The starting design is a nanobody that rests against a largely helical face of its target, a bacterial phosphohistidine phosphatase.

Target: MDSYLILLRHAETQIGFRDHDRKLTKKGKSEGKKVAELLVNKYQNLRAISSTSKRTMQTSKFITDLLPGLKIDYLKELYLASSREMLDIIYEYSTYNKNIVCIGHNPGIHHLSLSLIKKSQIPQDLEIIKNKFPTSAMAVIKISENNWKNIYSNNNKLIEFIT

Starting nanobody: QVQLQESGGGLEQPGGSLRLSCATSGVTISDYFMGWYRQAPGKQRELVATFFNADSTDYADFVEGRFTISRDNAKNTVYLQMNGLRPEDTAVYYCHALPVDFGNLGGDEYWGQGTQVTVSS

Co-folded model of the target and the binder:
Amino acid sequence: MDSYLILLRHAETQIGFRDHDRKLTKKGKSEGKKVAELLVNKYQNLRAISSTSKRTMQTSKFITDLLPGLKIDYLKELYLASSREMLDIIYEYSTYNKNIVCIGHNPGIHHLSLSLIKKSQIPQDLEIIKNKFPTSAMAVIKISENNWKNIYSNNNKLIEFIT
Amino acid sequence: QVQLQESGGGLEQPGGSLRLSCATSGVTISDYFMGWYRQAPGKQRELVATFFNADSTDYADFVEGRFTISRDNAKNTVYLQMNGLRPEDTAVYYCHALPVDFGNLGGDEYWGQGTQVTVSS
Repeated sequence: MDSYLILLRHAETQIGFRDHDRKLTKKGKSEGKKVAELLVNKYQNLRAISSTSKRTMQTSKFITDLLPGLKIDYLKELYLASSREMLDIIYEYSTYNKNIVCIGHNPGIHHLSLSLIKKSQIPQDLEIIKNKFPTSAMAVIKISENNWKNIYSNNNKLIEFIT
Repeated sequence: QVQLQESGGGLEQPGGSLRLSCATSGVTISDYFMGWYRQAPGKQRELVATFFNADSTDYADFVEGRFTISRDNAKNTVYLQMNGLRPEDTAVYYCHALPVDFGNLGGDEYWGQGTQVTVSS
């Protein structure tokens, strides 16, 4: 059974004075619902972790609206985390036969996706992700040999990049 | 072994310019996502600018086109040209190196000690 790491950047967010508290735009809510539907329809056995910011909590709620039994671990340490901090947390939450969804922020989530992948199932997706990781985008990464210890290697495969 | 040394900070007036430099040793900067972050008193460290491939960069929204990140691979040095400085840009600016390939480079990220930029109000 394949082990997937799913990196989801929060949806489009309003301008505001307190960054942690900025809310999604109307467009962000629409795009967030769409990517949550794609995620839930295509990937099973999820474990979800998220930053504590309002925008990541709002984005992750579209997932739990579709999977009410899914518990999301909200972690302060994921708020604006670097890719290395994010990777360490992902590994800490990894479990055999579970796919991990991480809802987070740029540049950490973009850098992480680039550091983990060597090849892509869909060549066009590799070119897109090398240049941008927009809001509501989702990268699905297959973990090498289905072993979460391998997450620290640049030997994982990009299965798809949904923008 | 790995050292990131920032320089070029200082006191400036609003609308002024500064050029920050990050001299590196112990790394080849083309093997890293090089970037600049800043931290003002009482705030979290935040992105200013970063590379995410050889010619592509990302900037925080507050930069508003005023700052430019660049690098000279032959000198193993990264720069931040800061124009149109505002009092809100007052912070310690940090150089950051994150390996593009965790498997080959050990996954460690590196930070400089920082250089103070102060813009008078």

Numbering runs sequentially along each chain, without an antibody scheme. All structures and binding effects described here come from computation, not experiment.

The nanobody's Phe33 (CDR1), Thr50 and Phe51 (CDR2), and Leu98 (CDR3) gather around target His111. Farther along CDR3, Phe102 lies against target Leu87, Ser115 and Leu116, while Asp108 forms a salt bridge with target Arg84. Every edit is to the nanobody, and each mutant is compared with the reference, the best design so far.

## Mutant 1

What do Asp101Ser and Gly103Leu do in CDR3?

Prediction: The mutant is expected to bind more weakly. Originally, Asp101 only grazes target Ser115, and Gly103 skims target Tyr152, Ser153 and Asn154. The mutant cannot be placed reliably, so its contacts offer no explanation. Leucine may crowd a spot that glycine fits, but either edit could be responsible.

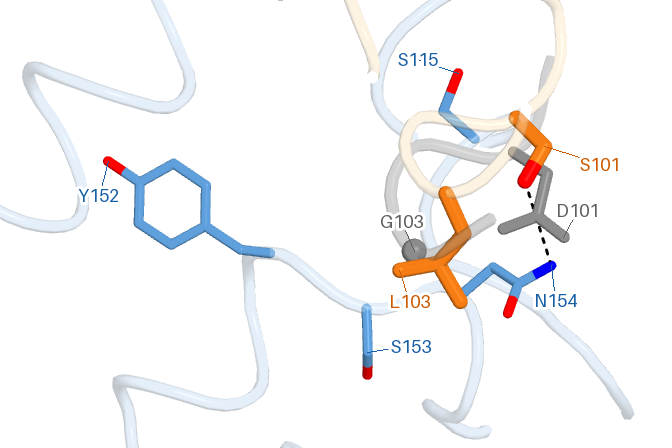
Gly103Leu and Asp101Ser near target Ser115, Tyr152, Ser153 and Asn154, with old side chains gray, new ones orange and target residues blue. Only one of the repeated predictions is pictured each time, with dashes for its possible hydrogen bonds; the text counts only contacts that most of the models share.

## Mutant 2

How does Phe52Trp in CDR2 fare with Gly107Val in CDR3?

Prediction: Computed binding is about the same. Trp52 keeps the phenylalanine's contacts with target His110 and Asn131 and also reaches Lys130. Val107 retains the backbone hydrogen bond to target Arg84 and leans against Arg84, Leu87 and Tyr152. The added contact brings no net benefit, and neither edit is kept.

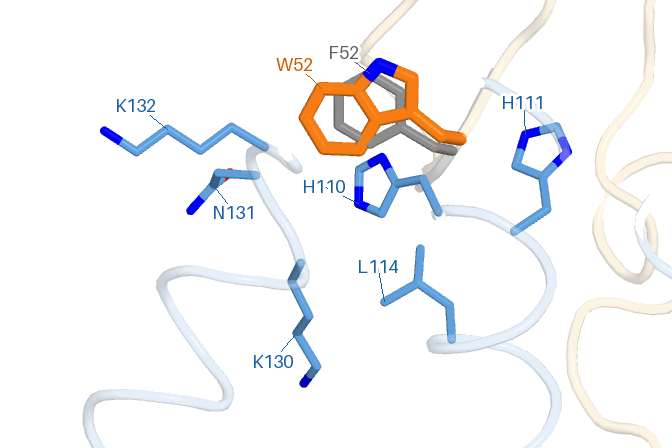
Phe52Trp beside target His110, Lys130 and Asn131.

## Mutant 3

What follows from Phe52Ile and Gly103Ser?

Prediction: This mutant is predicted to bind much more tightly. The smaller Ile52 touches target His110 but no longer Asn131, and Ser103, like the glycine, only skims target residues 152 to 154.

Elsewhere in CDR3, Val100 takes over from Pro99 the backbone hydrogen bond to target Ser115, Asp101 gains a hydrogen bond to target Asn154, and Phe102 reaches target Ser83. Asp108 loses its salt bridge. The loop may be settling into a better fit, though neither edit can be credited alone. Both enter the new reference.

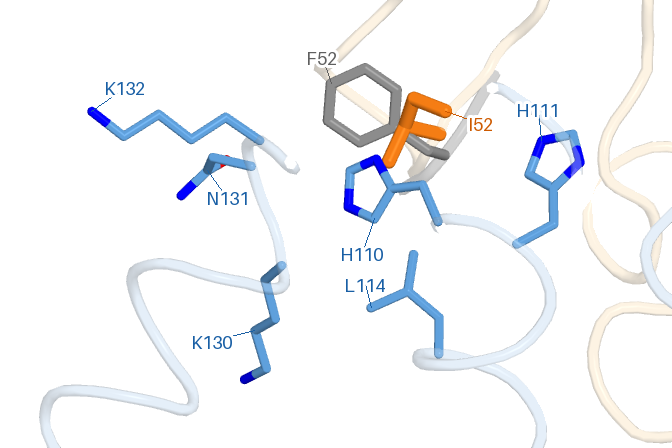
Phe52Ile near target His110 and Asn131.

## Mutant 4

What is the effect of Phe33Leu in CDR1 with Ser56Arg in CDR2?

Prediction: Much weaker binding is predicted, and the pose becomes uncertain. In the reference, Phe33 rests on target His111 and Leu114, and Ser56 hydrogen-bonds to the backbone of target Asn131. Leucine lacks the flat ring, and arginine is far longer than serine, so either could disturb the fit.

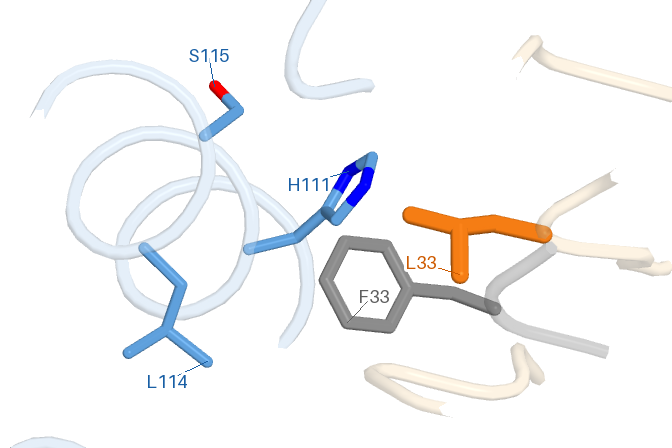
Phe33Leu beside target His111, Leu114 and Ser115.

## Mutant 5

What about Phe33Glu with Ser56Gly?

Prediction: The pair is expected to bind far more weakly, with no dependable placement on the target. Glutamate would bring a charge against the hydrophobic target Leu114, while glycine has no hydroxyl to offer target Asn131. Both are plausible costs.

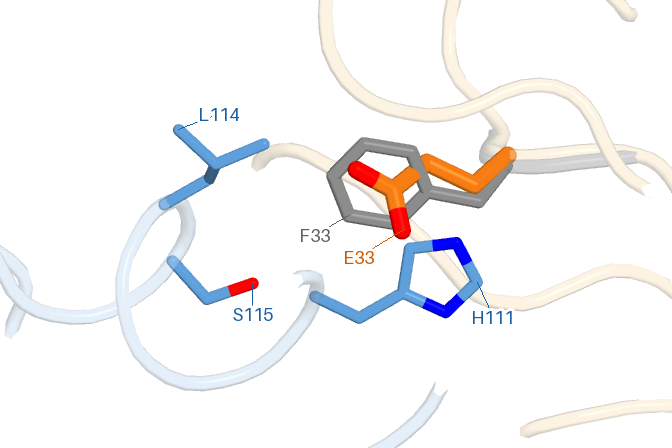
Phe33Glu near target His111 and Leu114, with the mutant laid onto the reference pose.

## Mutant 6

How do Asp101His and Glu109Leu affect CDR3?

Prediction: Modelled binding is weaker. His101 touches target Asn154 without the aspartate's hydrogen bond. Leu109 makes no lasting contact, whereas Glu109 hydrogen-bonds to target Ser82. Framework Gln44 also loses touch with target Tyr79. Removing the negative charge near target Glu85 might be expected to help, but the lost contacts apparently matter more.

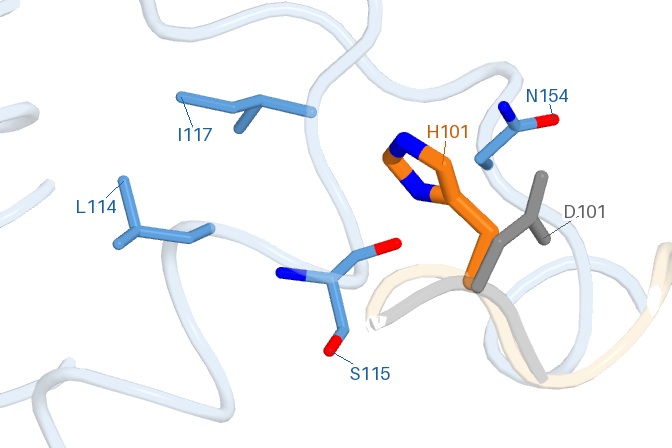
Asp101His beside target Ser115 and Asn154.

## Mutant 7

What happens when Phe33Glu accompanies Leu98Pro in CDR3?

Prediction: The mutant is predicted to bind much more weakly, and its position is unresolved. Both original side chains touch target His111, so the edits probably strip away its nonpolar cover. Proline may also distort the base of the loop.

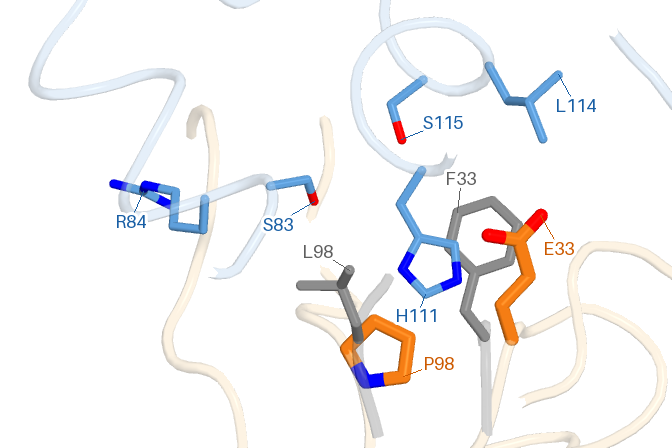
Phe33Glu and Leu98Pro around target Arg84, His111 and Leu114, with the mutant overlaid on the reference pose.

## Mutant 8

What does Val100Ile do alone?

Prediction: Expected binding is essentially unchanged. This CDR3 residue hydrogen-bonds to target Ser115 through its backbone, which isoleucine does just as valine does. The extra carbon finds no new contact, and Val100 stays.

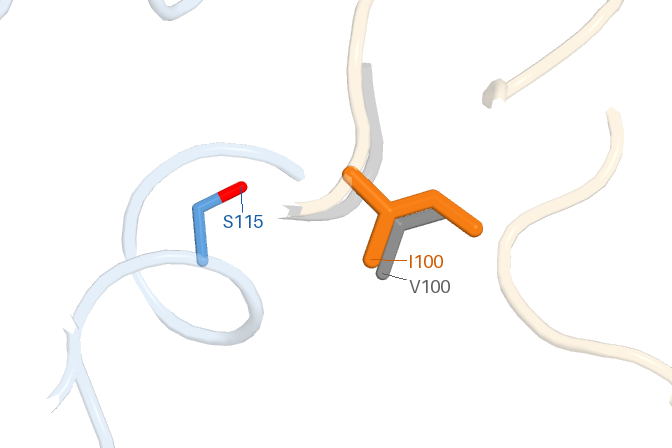
Val100Ile beside target Ser115.

## Mutant 9

And Val100Ile together with Phe33Tyr?

Prediction: Now the design is predicted to bind far more weakly. Val100Ile is neutral alone, which points to Phe33Tyr. Yet Tyr33 still rests on target His111 and Leu114, and Ile100 keeps its bond to target Ser115, so the contacts do not explain the drop. The added hydroxyl may fit poorly in a snug space.

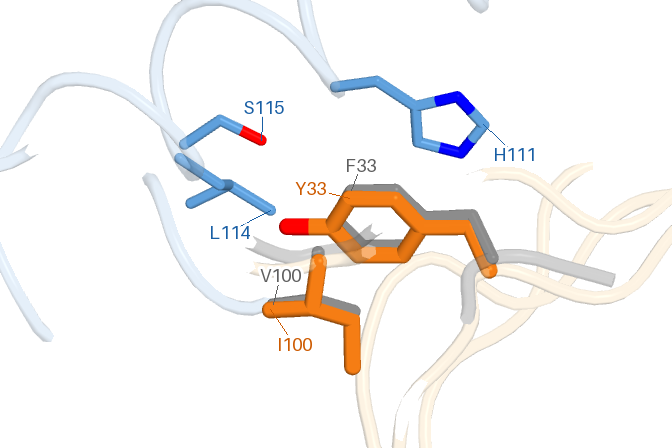
Phe33Tyr and Val100Ile near target His111, Leu114 and Ser115.

## Mutant 10

What comes of Ala54Glu in CDR2 and Asp108Ala in CDR3?

Prediction: Tighter binding is predicted. Position 54 has no persistent target contact before or after, and Ala108 merely brushes target Arg84, as Asp108 does in the reference. Asp101 now also nestles against target Asn154. The benefit may be indirect, and cannot be assigned to either edit. This mutant becomes the reference.

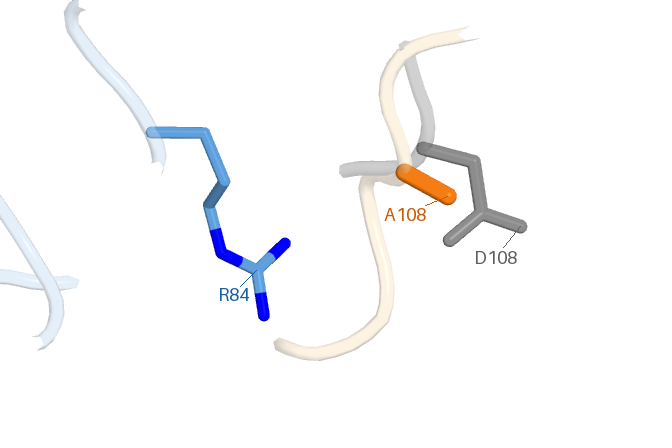
Asp108Ala near target Arg84.

## Mutant 11

How does the design respond to Leu105Tyr in CDR3?

Prediction: It is expected to bind about as tightly as before. Neither leucine nor tyrosine keeps in contact with the target, so the ring presumably has nothing to act on. Leu105 is retained.

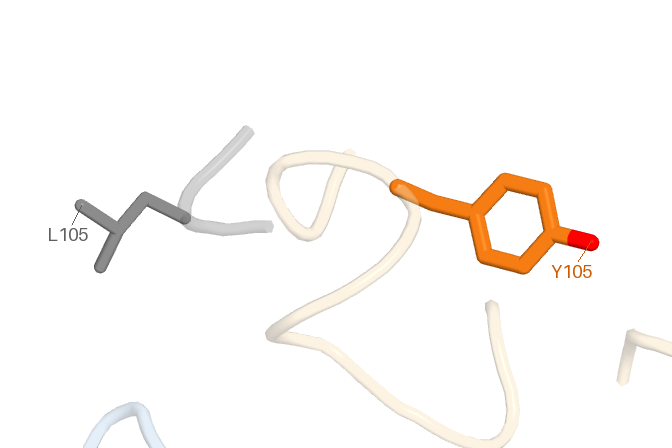
Leu105Tyr, with the reference laid onto the mutant's pose and no target residue close enough to draw.

## Mutant 12

What do Phe33Trp and Ala108Phe produce?

Prediction: Computed binding is much weaker. Trp33 still meets target His111 and Leu114, while Phe108 loses the alanine's slight contact with target Arg84. Ser56 gains a hydrogen bond to target Asn131. These shifts hardly explain so large a drop. Tryptophan may be too big for its site, though Phe108 could contribute.

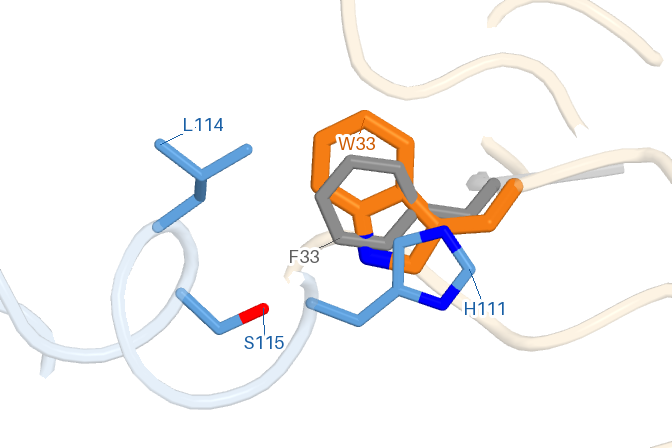
Phe33Trp beside target His111 and Leu114.

## Mutant 13

What is the result of Leu98Ile?

Prediction: The mutant is predicted to bind more tightly. Leu98 touches target His111, whereas Ile98 lies against target Ser82, Ser83 and Arg84. The two side chains are equal in size and similarly hydrophobic, so the gain probably comes from shape, as isoleucine branches closer to the backbone. The edit is carried forward.

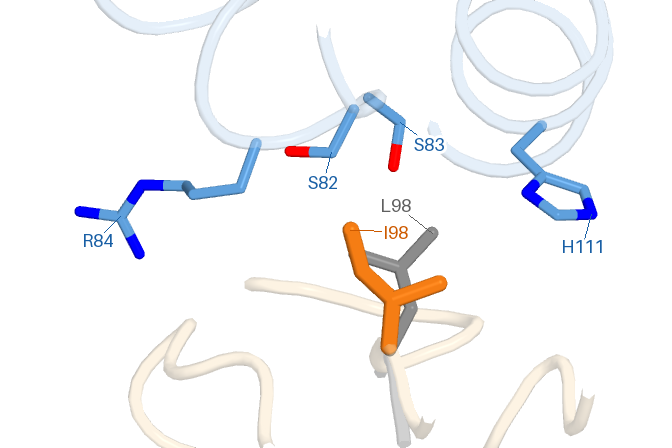
Leu98Ile among target Ser82, Ser83, Arg84 and His111.

## Mutant 14

How do Phe33Ser and Gly107Glu fare?

Prediction: They are expected to bind far more weakly, and no trustworthy pose emerges. Serine is probably too small and polar to cover target His111 and Leu114. Glutamate may also contribute by adding bulk and charge where the glycine backbone bonds to target Arg84.

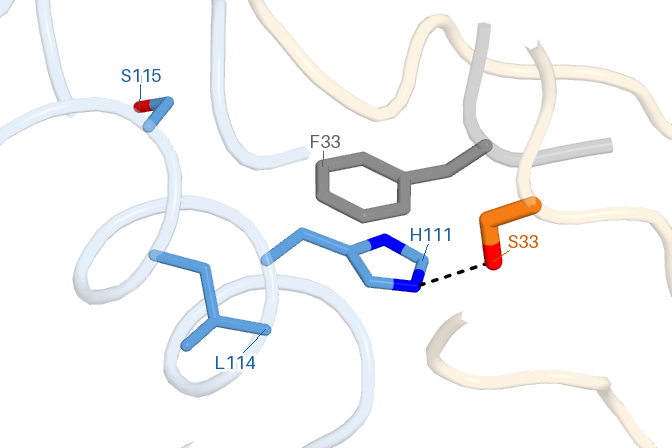
Phe33Ser near target His111 and Leu114.

## Mutant 15

What if Gly107Glu is paired with Ser56Phe?

Prediction: Modelled binding is much weaker. Ser56 by now only grazes target Lys130 and Asn131, and Phe56 presses against Asn131. Glu107 keeps the backbone bond to target Arg84 but forms no salt bridge with it. Meanwhile, Ser103 loses a backbone-to-backbone hydrogen bond that the reference makes with target Tyr152. This suggests a disturbed CDR3, without showing which edit is responsible.

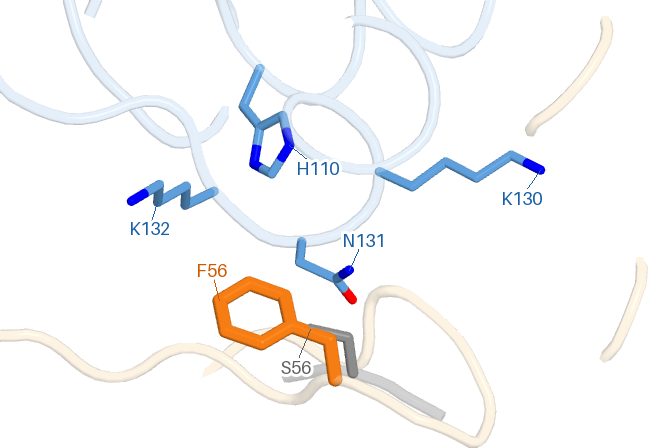
Ser56Phe beside target Lys130 and Asn131.

## The final design

Mutant 13 is the best overall, carrying Phe52Ile, Ala54Glu, Leu98Ile, Gly103Ser and Asp108Ala. Its interface is modelled with confidence, and it is predicted to bind much more tightly than the start.

Final nanobody: QVQLQESGGGLEQPGGSLRLSCATSGVTISDYFMGWYRQAPGKQRELVATFINEDSTDYADFVEGRFTISRDNAKNTVYLQMNGLRPEDTAVYYCHAIPVDFSNLGGAEYWGQGTQVTVSS

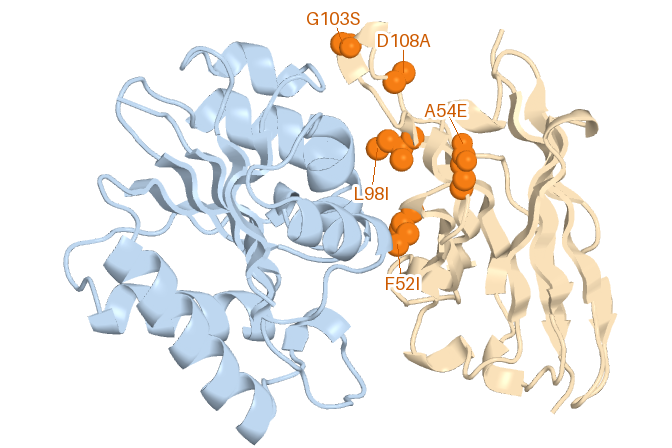
The final complex, with the target pale blue, the nanobody pale orange and side chains that differ from the start as orange spheres.

The predictions favor phenylalanine at nanobody position 33, against target His111 and Leu114. Every mutant replacing it is predicted to bind much more weakly, although each carries a second edit. Nearby, Thr50 and the Phe51 backbone hydrogen-bond to target His111, Asn53 bonds to the backbone of target Lys130, and the compact, hydrophobic Ile52 covers target His110.

In CDR3, the predictions favor isoleucine at 98, against target residues 82 to 84, with the ring of Phe102 alongside. The polar Asp101 and Glu109 supply hydrogen bonds to target Asn154 and Ser82. Positions 100, 103 and 107 bond through their backbones, and valine, serine and glycine respectively appear to suit them.

On this evidence, the things to avoid are replacing Phe33, giving up the Asp101 and Glu109 hydrogen bonds together and, less certainly, leucine at 103, proline at 98, glutamate at 107 or substitutions of Ser56. Enlarging the side chain at 100 or 105 brings no predicted gain.